# Antibody variants against a bacterial nitroreductase domain

The target is a bacterial nitroreductase domain-containing protein, possibly a single domain of it.

Target sequence: MADHSERERNKARKRVNDHMSRYLKSGGEDGHIWGGAPTLLLTTIGRESGNPNTTPLIYGRDGNHYILVASRSGAPRNPGWYRNLSKTPDVEIQIKTCHVPARARTATPEEKPALWSIMANIWPPFLEYQSRTDRDIPVVVLEVKR

The site centres on a helical stretch from Ala114 to Arg132. Beside it lie a loop from His32 to Pro38, the loop residues Tyr59 and Lys96, and a strand carrying Arg61 and Asp62.

The binder is an antibody Fv, starting from: VH: QVQLQESGPGLVKPSETLSLTCTVSGFPIKYYNVHWVRQAPGKGLEWLGVIFNDGETSYNTPFTSRLTISVDTSKNQFSLKLSSVTAADTAVYYCARLDLGAFDHWGQGTLVTVSS VL: EIVLTQSPDFQSVTPKEKVTITCRASQSVEKLLHWYQQKPDQSPKLLIKHASTKVSGIPSRFSGSGSGTDFTLTINSLEAEDAATYYCQQLFSSPFTFGQGTKLEIK

Structure prediction before any mutation:
């Protein structure tokens, strides 16, 4: 029973690692657009280990802010990177060759509907992910440090 | 109300560049994506591409070397340029607004004929 | 690339009859499958989004169903004004694709 769930998690991990490897090797030429959507690399500080963790994520823009969705494909728990930045909100993003320090926060209930719309128009599968879970999927705002 | 309107020359010579503009109103363009779709006479619909709010684009595979989509946010205008056109590029060109994963509003379309 | 194959390509139908149009995807698009109606010399008009959600203002005789690879648009009591070409469309994976269309004519 659990063997099939472990196989699915291993497949997902491999896809993420392959995406990140292509992104880094090419300076973003390969991997920045993934499945027709723009992606960035997010680096967070591990909430237990204290080590940096980097993952590729679909992103949107709202003015000077970068927008992320903590969907984990509709899984019942928030993704590790969201839990990391909830503890340590100072993060780094890489967009192509550009490294940008940012401070993360969860979108307020007032701003979430507009930001959710931006993200669902970039990656419509987010709508399916929300339908799979009772979790109110967080929207994350990355405010660029200057 | 939400409106999209395509404009541009209706006749383009072979090997030249087709250039169209989509002017939008009635919605804040930073929250929506506008896509381009075309339809050859008597044929079906073909998605061409989109520009995202970070300036990046995604194009349908056959068009990646010939298509440029851009936006001028100060004018609420999206632009399409398709280079090196042939008779196969004769079509009605539409811009369409994506909202929550579906094209909920379309322009009226503009016919572009590629002919000598 | 996800290919959408509609059936039938063409159908001549009598008013008040039930019409069923199918759309098969070459791989799963989950529920990100939409239906459009296009009348001659008009732009497409969104009827059904996300497989089964009717857009506001669409008559109750229209319905959609399905998920994954097999989808159906149903017109339960055809009206003369429903003569049009119907397209399915997926927005699950780029490049986004349309079915080839189903033309309905009224006898």

H: and L: mark heavy- and light-chain residues, and unprefixed residues belong to the target. Numbering is sequential along each chain. Every structure and binding effect here comes from computational prediction, not measurement. Each design is made from, and compared with, the current lead, initially the starting Fv.

## Tyrosine in place of L:Lys31

L:Lys31, in CDR-L1, rests against Glu128. Tyrosine here is predicted to diminish binding. The design has no reliable pose, but losing a positive charge beside Glu128 may matter, since the acidic L:Glu30 is also close.

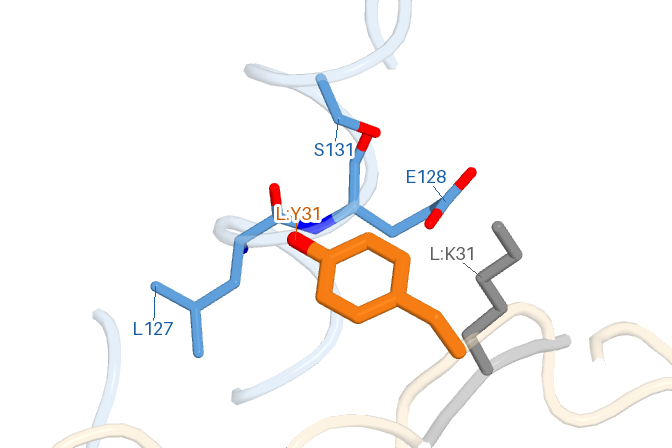
Tyrosine (orange) in place of L:Lys31 (gray), with target residues Leu127, Glu128 and Ser131 in blue. Throughout, dashed lines are the polar contacts of just the one model drawn; the text goes by what most predictions agree on, which may be fewer bonds.

## Threonine in place of H:Leu98 and isoleucine in place of H:Gly101

Both positions are in CDR-H3, where H:Leu98 lies against Asn121 and H:Gly101 grazes Ala120, Asn121, Pro124 and Leu127. Together, the changes are predicted to diminish binding sharply. No convincing complex emerges. Threonine may lose packing or isoleucine may crowd the helix, but their effects cannot be separated.

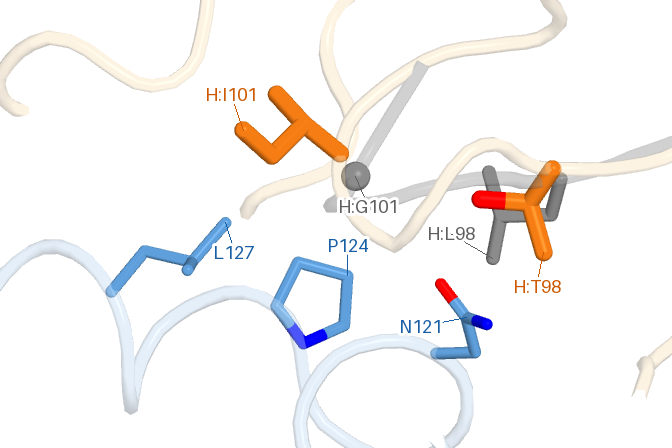
Threonine in place of H:Leu98 and isoleucine in place of H:Gly101, laid onto the earlier pose, with Asn121, Pro124 and Leu127.

## Phenylalanine in place of H:Leu98

Here the leucine against Asn121 changes alone, to an aromatic residue. The prediction is for greatly diminished binding. The antibody cannot be placed with confidence, perhaps because the rigid ring does not fit the space leucine occupies.

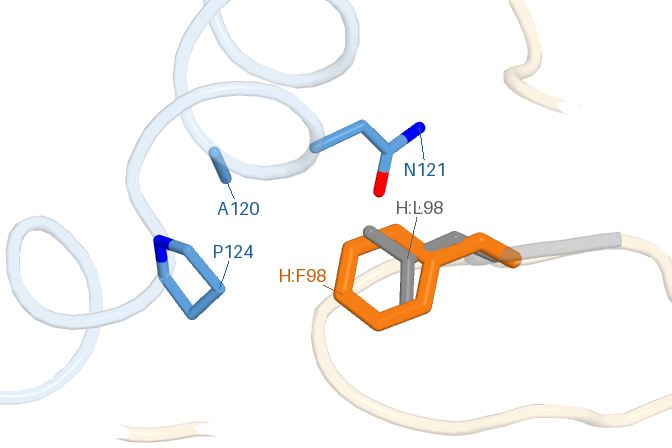
Phenylalanine in place of H:Leu98, with Ala120, Asn121 and Pro124.

## Glutamine in place of H:Leu98

Glutamine offers Asn121 a polar neighbour of roughly leucine's size. This too is predicted to diminish binding severely, again leaving the pose uncertain. Taken with the phenylalanine result, it suggests that both leucine's shape and its nonpolar character matter.

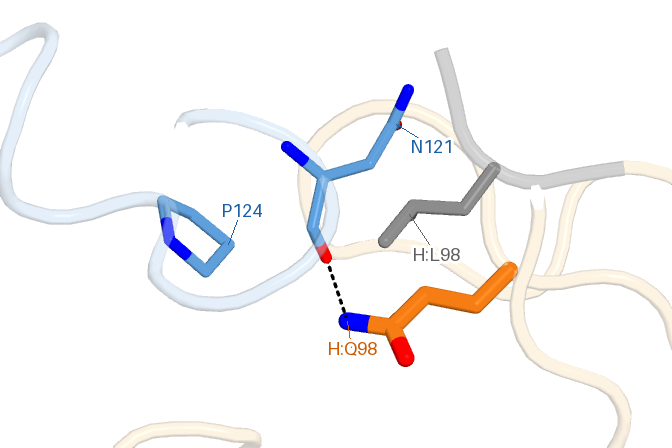
Glutamine in place of H:Leu98, with Asn121 and Pro124.

## Threonine in place of H:Asn33

H:Asn33, in CDR-H1, also leans on Asn121. Threonine is predicted to boost binding greatly, and this design becomes the current lead. The new residue hydrogen-bonds to the backbone of Asn121, while the backbone of H:Tyr31 gains a hydrogen bond to Ser117. The short, branched side chain probably holds its hydroxyl in position and lets the loop settle against the helix.

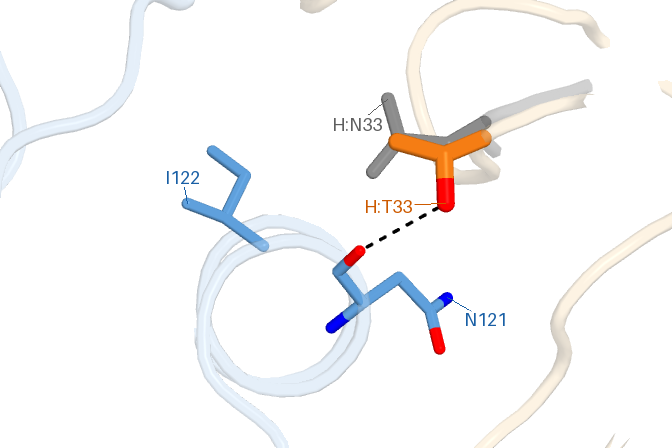
Threonine in place of H:Asn33, with Asn121 and Ile122.

## Tryptophan in place of H:Tyr31

In CDR-H1, H:Tyr31 covers Ala114 and Ile118, and its backbone hydrogen-bonds to Ser117 and Asn121. With tryptophan, binding is predicted to diminish. The nonpolar contacts and the Asn121 bond survive, but the Ser117 bond disappears and H:Ser58 loses contact with Gly36. The larger ring may shift how the heavy chain sits.

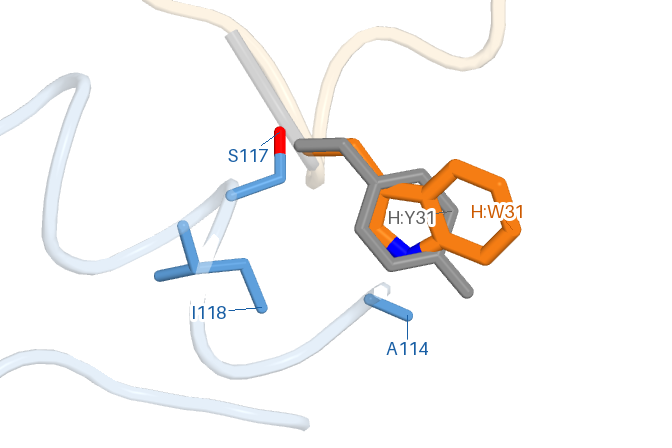
Tryptophan in place of H:Tyr31, with Ala114, Ser117 and Ile118.

## Isoleucine in place of H:Val34 and leucine in place of H:Asn53

H:Val34, in CDR-H1, has no lasting contact with the target. H:Asn53, in CDR-H2, touches Arg61 and hydrogen-bonds to its backbone. The pair is predicted to boost binding, and both changes join the current lead. Neither new residue consistently touches the target, so the contacts do not explain the gain, and neither change can be credited alone.

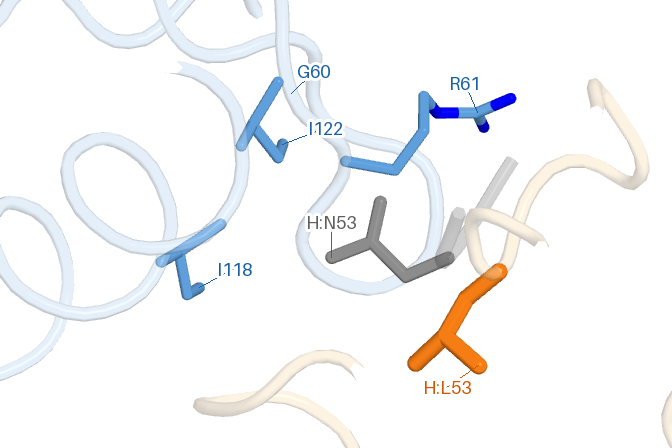
Leucine in place of H:Asn53, with Gly60, Arg61, Ile118 and Ile122.

## Isoleucine in place of L:Ser94

L:Ser94, in CDR-L3, only brushes Gly35 and Gly36. Isoleucine is predicted to diminish binding substantially, even though it sits against Gly36. Glycines mainly present backbone, and a branched hydrocarbon may cover those polar groups without offering a hydrogen-bond partner.

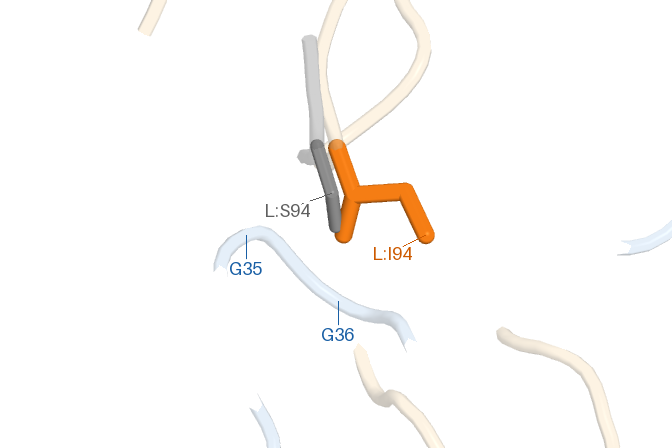
Isoleucine in place of L:Ser94, with Gly35 and Gly36.

## Isoleucine in place of H:Tyr31 and threonine in place of H:Ser58

H:Tyr31 lies over Ala114 and Ile118 with backbone bonds to Ser117 and Asn121, while H:Ser58, in CDR-H2, meets Gly36. Predicted binding is about the same, and neither change is kept. Isoleucine retains tyrosine's contacts except the Ser117 bond. Threonine adds a hydrogen bond to the Gly36 backbone, and H:Glu56 now reaches Ile33. Gains and losses may cancel.

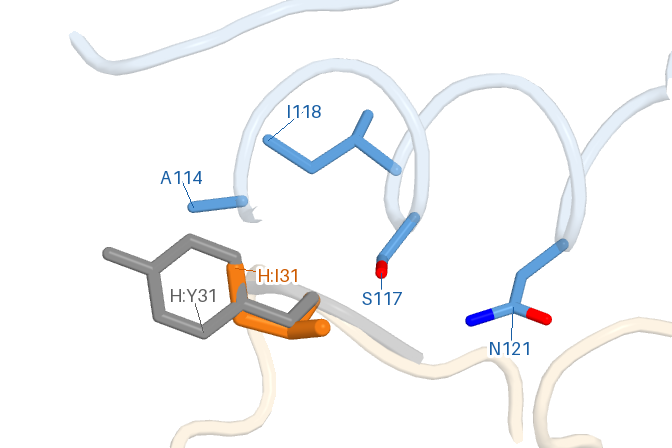
Isoleucine in place of H:Tyr31, with Ala114, Ser117, Ile118 and Asn121.

## Asparagine in place of L:Ser94

The serine skimming Gly35 and Gly36 now gives way to an amide. This leaves predicted binding essentially unchanged, so serine stays. Asparagine fits against both glycines, and H:Thr33 gains packing with Asn121. The contrast with isoleucine suggests that this loop tolerates a larger neighbour if it is polar.

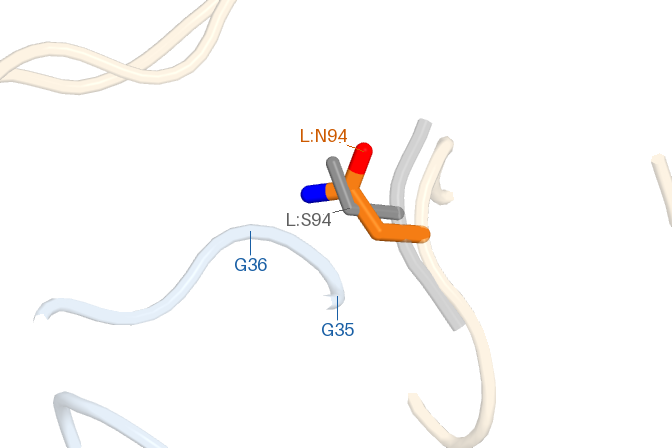
Asparagine in place of L:Ser94, with Gly35 and Gly36.

## Methionine in place of H:Tyr31

A flexible side chain replaces the ring over Ala114 and Ile118. Binding is predicted to diminish steeply, and no dependable pose results. Methionine may lack the defined shape of tyrosine or isoleucine, whereas tryptophan is rigid but perhaps too large.

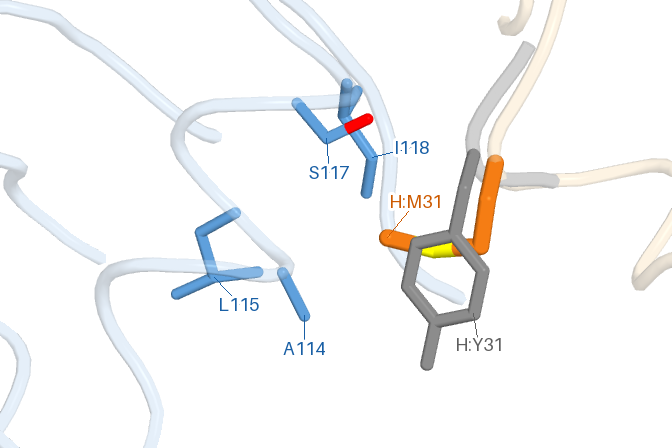
Methionine in place of H:Tyr31, laid onto the earlier pose, with Ala114, Leu115, Ser117 and Ile118.

## Glutamine in place of H:Asp54

H:Asp54, in CDR-H2, hydrogen-bonds to Tyr59. Glutamine makes little difference to predicted binding and is not retained. It bonds to the Tyr59 backbone and rests on Tyr59 and Arg61, while H:Thr33 gains packing with Asn121. H:Glu56 picks up a hydrogen bond to His32 and contact with Ile33 but loses its salt bridge to Lys96, apparently an even trade.

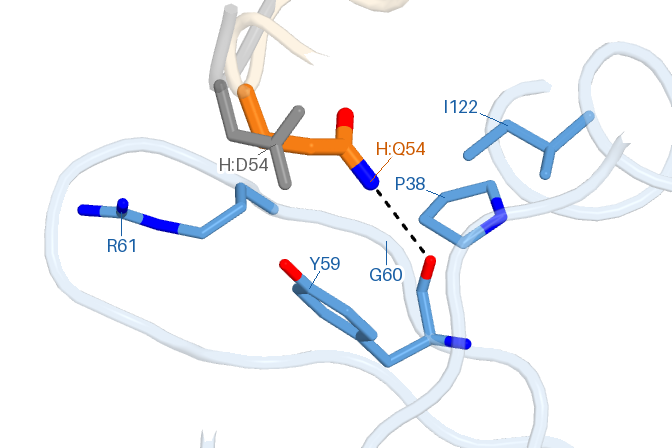
Glutamine in place of H:Asp54, with Pro38, Tyr59, Gly60, Arg61 and Ile122.

## Tyrosine in place of H:Gly101 and arginine in place of L:Lys31

In the current lead, H:Gly101 lightly touches Asn121, Pro124 and Leu127, and L:Lys31 only just reaches Glu128. The combination is predicted to diminish binding drastically, with no trustworthy pose. Because arginine preserves the charge, crowding by tyrosine seems the likelier cause, though neither change is tested alone.

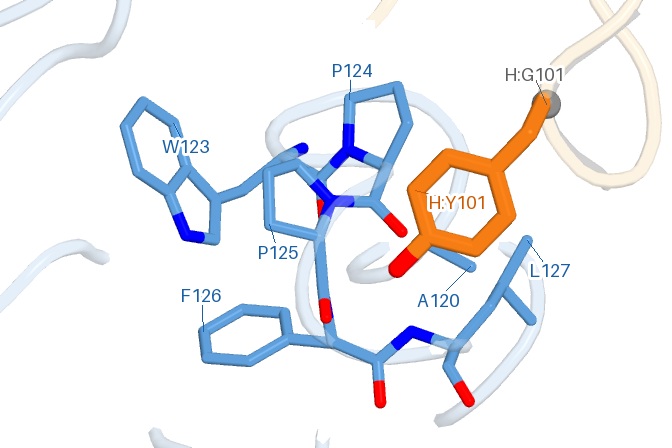
Tyrosine in place of H:Gly101, laid onto the earlier pose, with Ala120 and Trp123 through Leu127.

## Serine in place of L:Leu91

L:Leu91, in CDR-L3, makes glancing contact with Pro124 and Pro125. Serine is predicted to boost binding, making this design the current lead. Both the serine and L:Phe96 now press against Pro124. Asn121 gains packing from H:Thr33 and a hydrogen bond from the H:Gly101 backbone. The smaller side chain probably lets the helix sit more snugly between the chains.

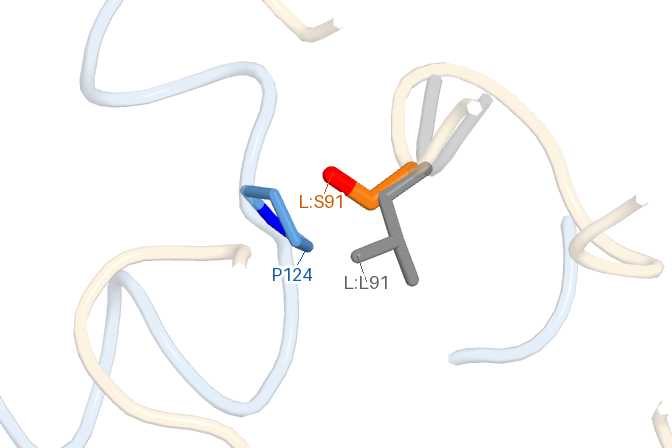
Serine in place of L:Leu91, with Pro124.

## The combined changes

The best design overall is this last one, carrying H:Thr33, H:Ile34, H:Leu53 and L:Ser91. Together these changes are predicted to boost binding greatly over the start, and the interface is modelled with confidence.

Final sequences: VH: QVQLQESGPGLVKPSETLSLTCTVSGFPIKYYTIHWVRQAPGKGLEWLGVIFLDGETSYNTPFTSRLTISVDTSKNQFSLKLSSVTAADTAVYYCARLDLGAFDHWGQGTLVTVSS VL: EIVLTQSPDFQSVTPKEKVTITCRASQSVEKLLHWYQQKPDQSPKLLIKHASTKVSGIPSRFSGSGSGTDFTLTINSLEAEDAATYYCQQSFSSPFTFGQGTKLEIK

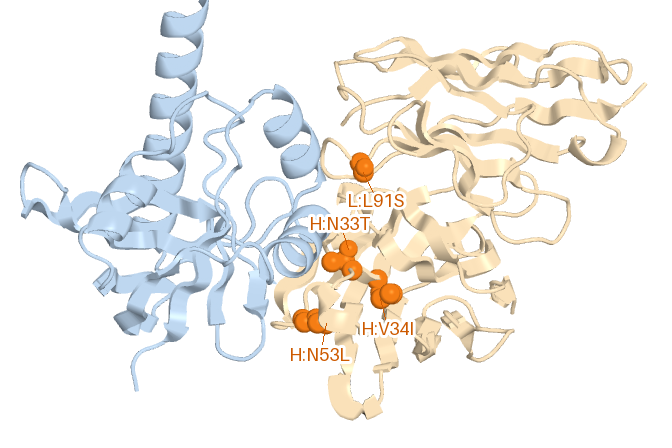
The whole final complex, with the target pale blue, the binder pale orange and side chains that differ from the start as orange spheres.

## What the target wants from a binder

The predictions favor a close fit around Asn121 and Pro124. At Asn121 they prefer a small hydrogen-bonding side chain, H:Thr33, and an aliphatic one, H:Leu98, supported by backbone bonds from H:Tyr31 and CDR-H3. At Pro124 and Pro125 they favor a small L:Ser91 among the nonpolar L:Leu32, L:Phe92 and L:Phe96. H:Tyr31 suits the patch formed by Ala114 and Ile118, where isoleucine is tolerated at least alongside H:Thr58.

The best model also keeps contacts from positions never varied: H:Phe52 against Pro38 and Ile122, H:Leu100 against Leu127, and salt bridges from H:Lys30 to Asp62, H:Glu56 to Lys96 and L:Glu30 to Arg132. The polar replacements tried for H:Asp54 and L:Ser94 bring no clear predicted benefit or cost.

The predictions argue against replacing H:Leu98, against tryptophan or methionine for H:Tyr31, against isoleucine for L:Ser94 and against tyrosine for L:Lys31. Bulk in place of H:Gly101 also looks unfavorable, although that evidence comes only from paired changes.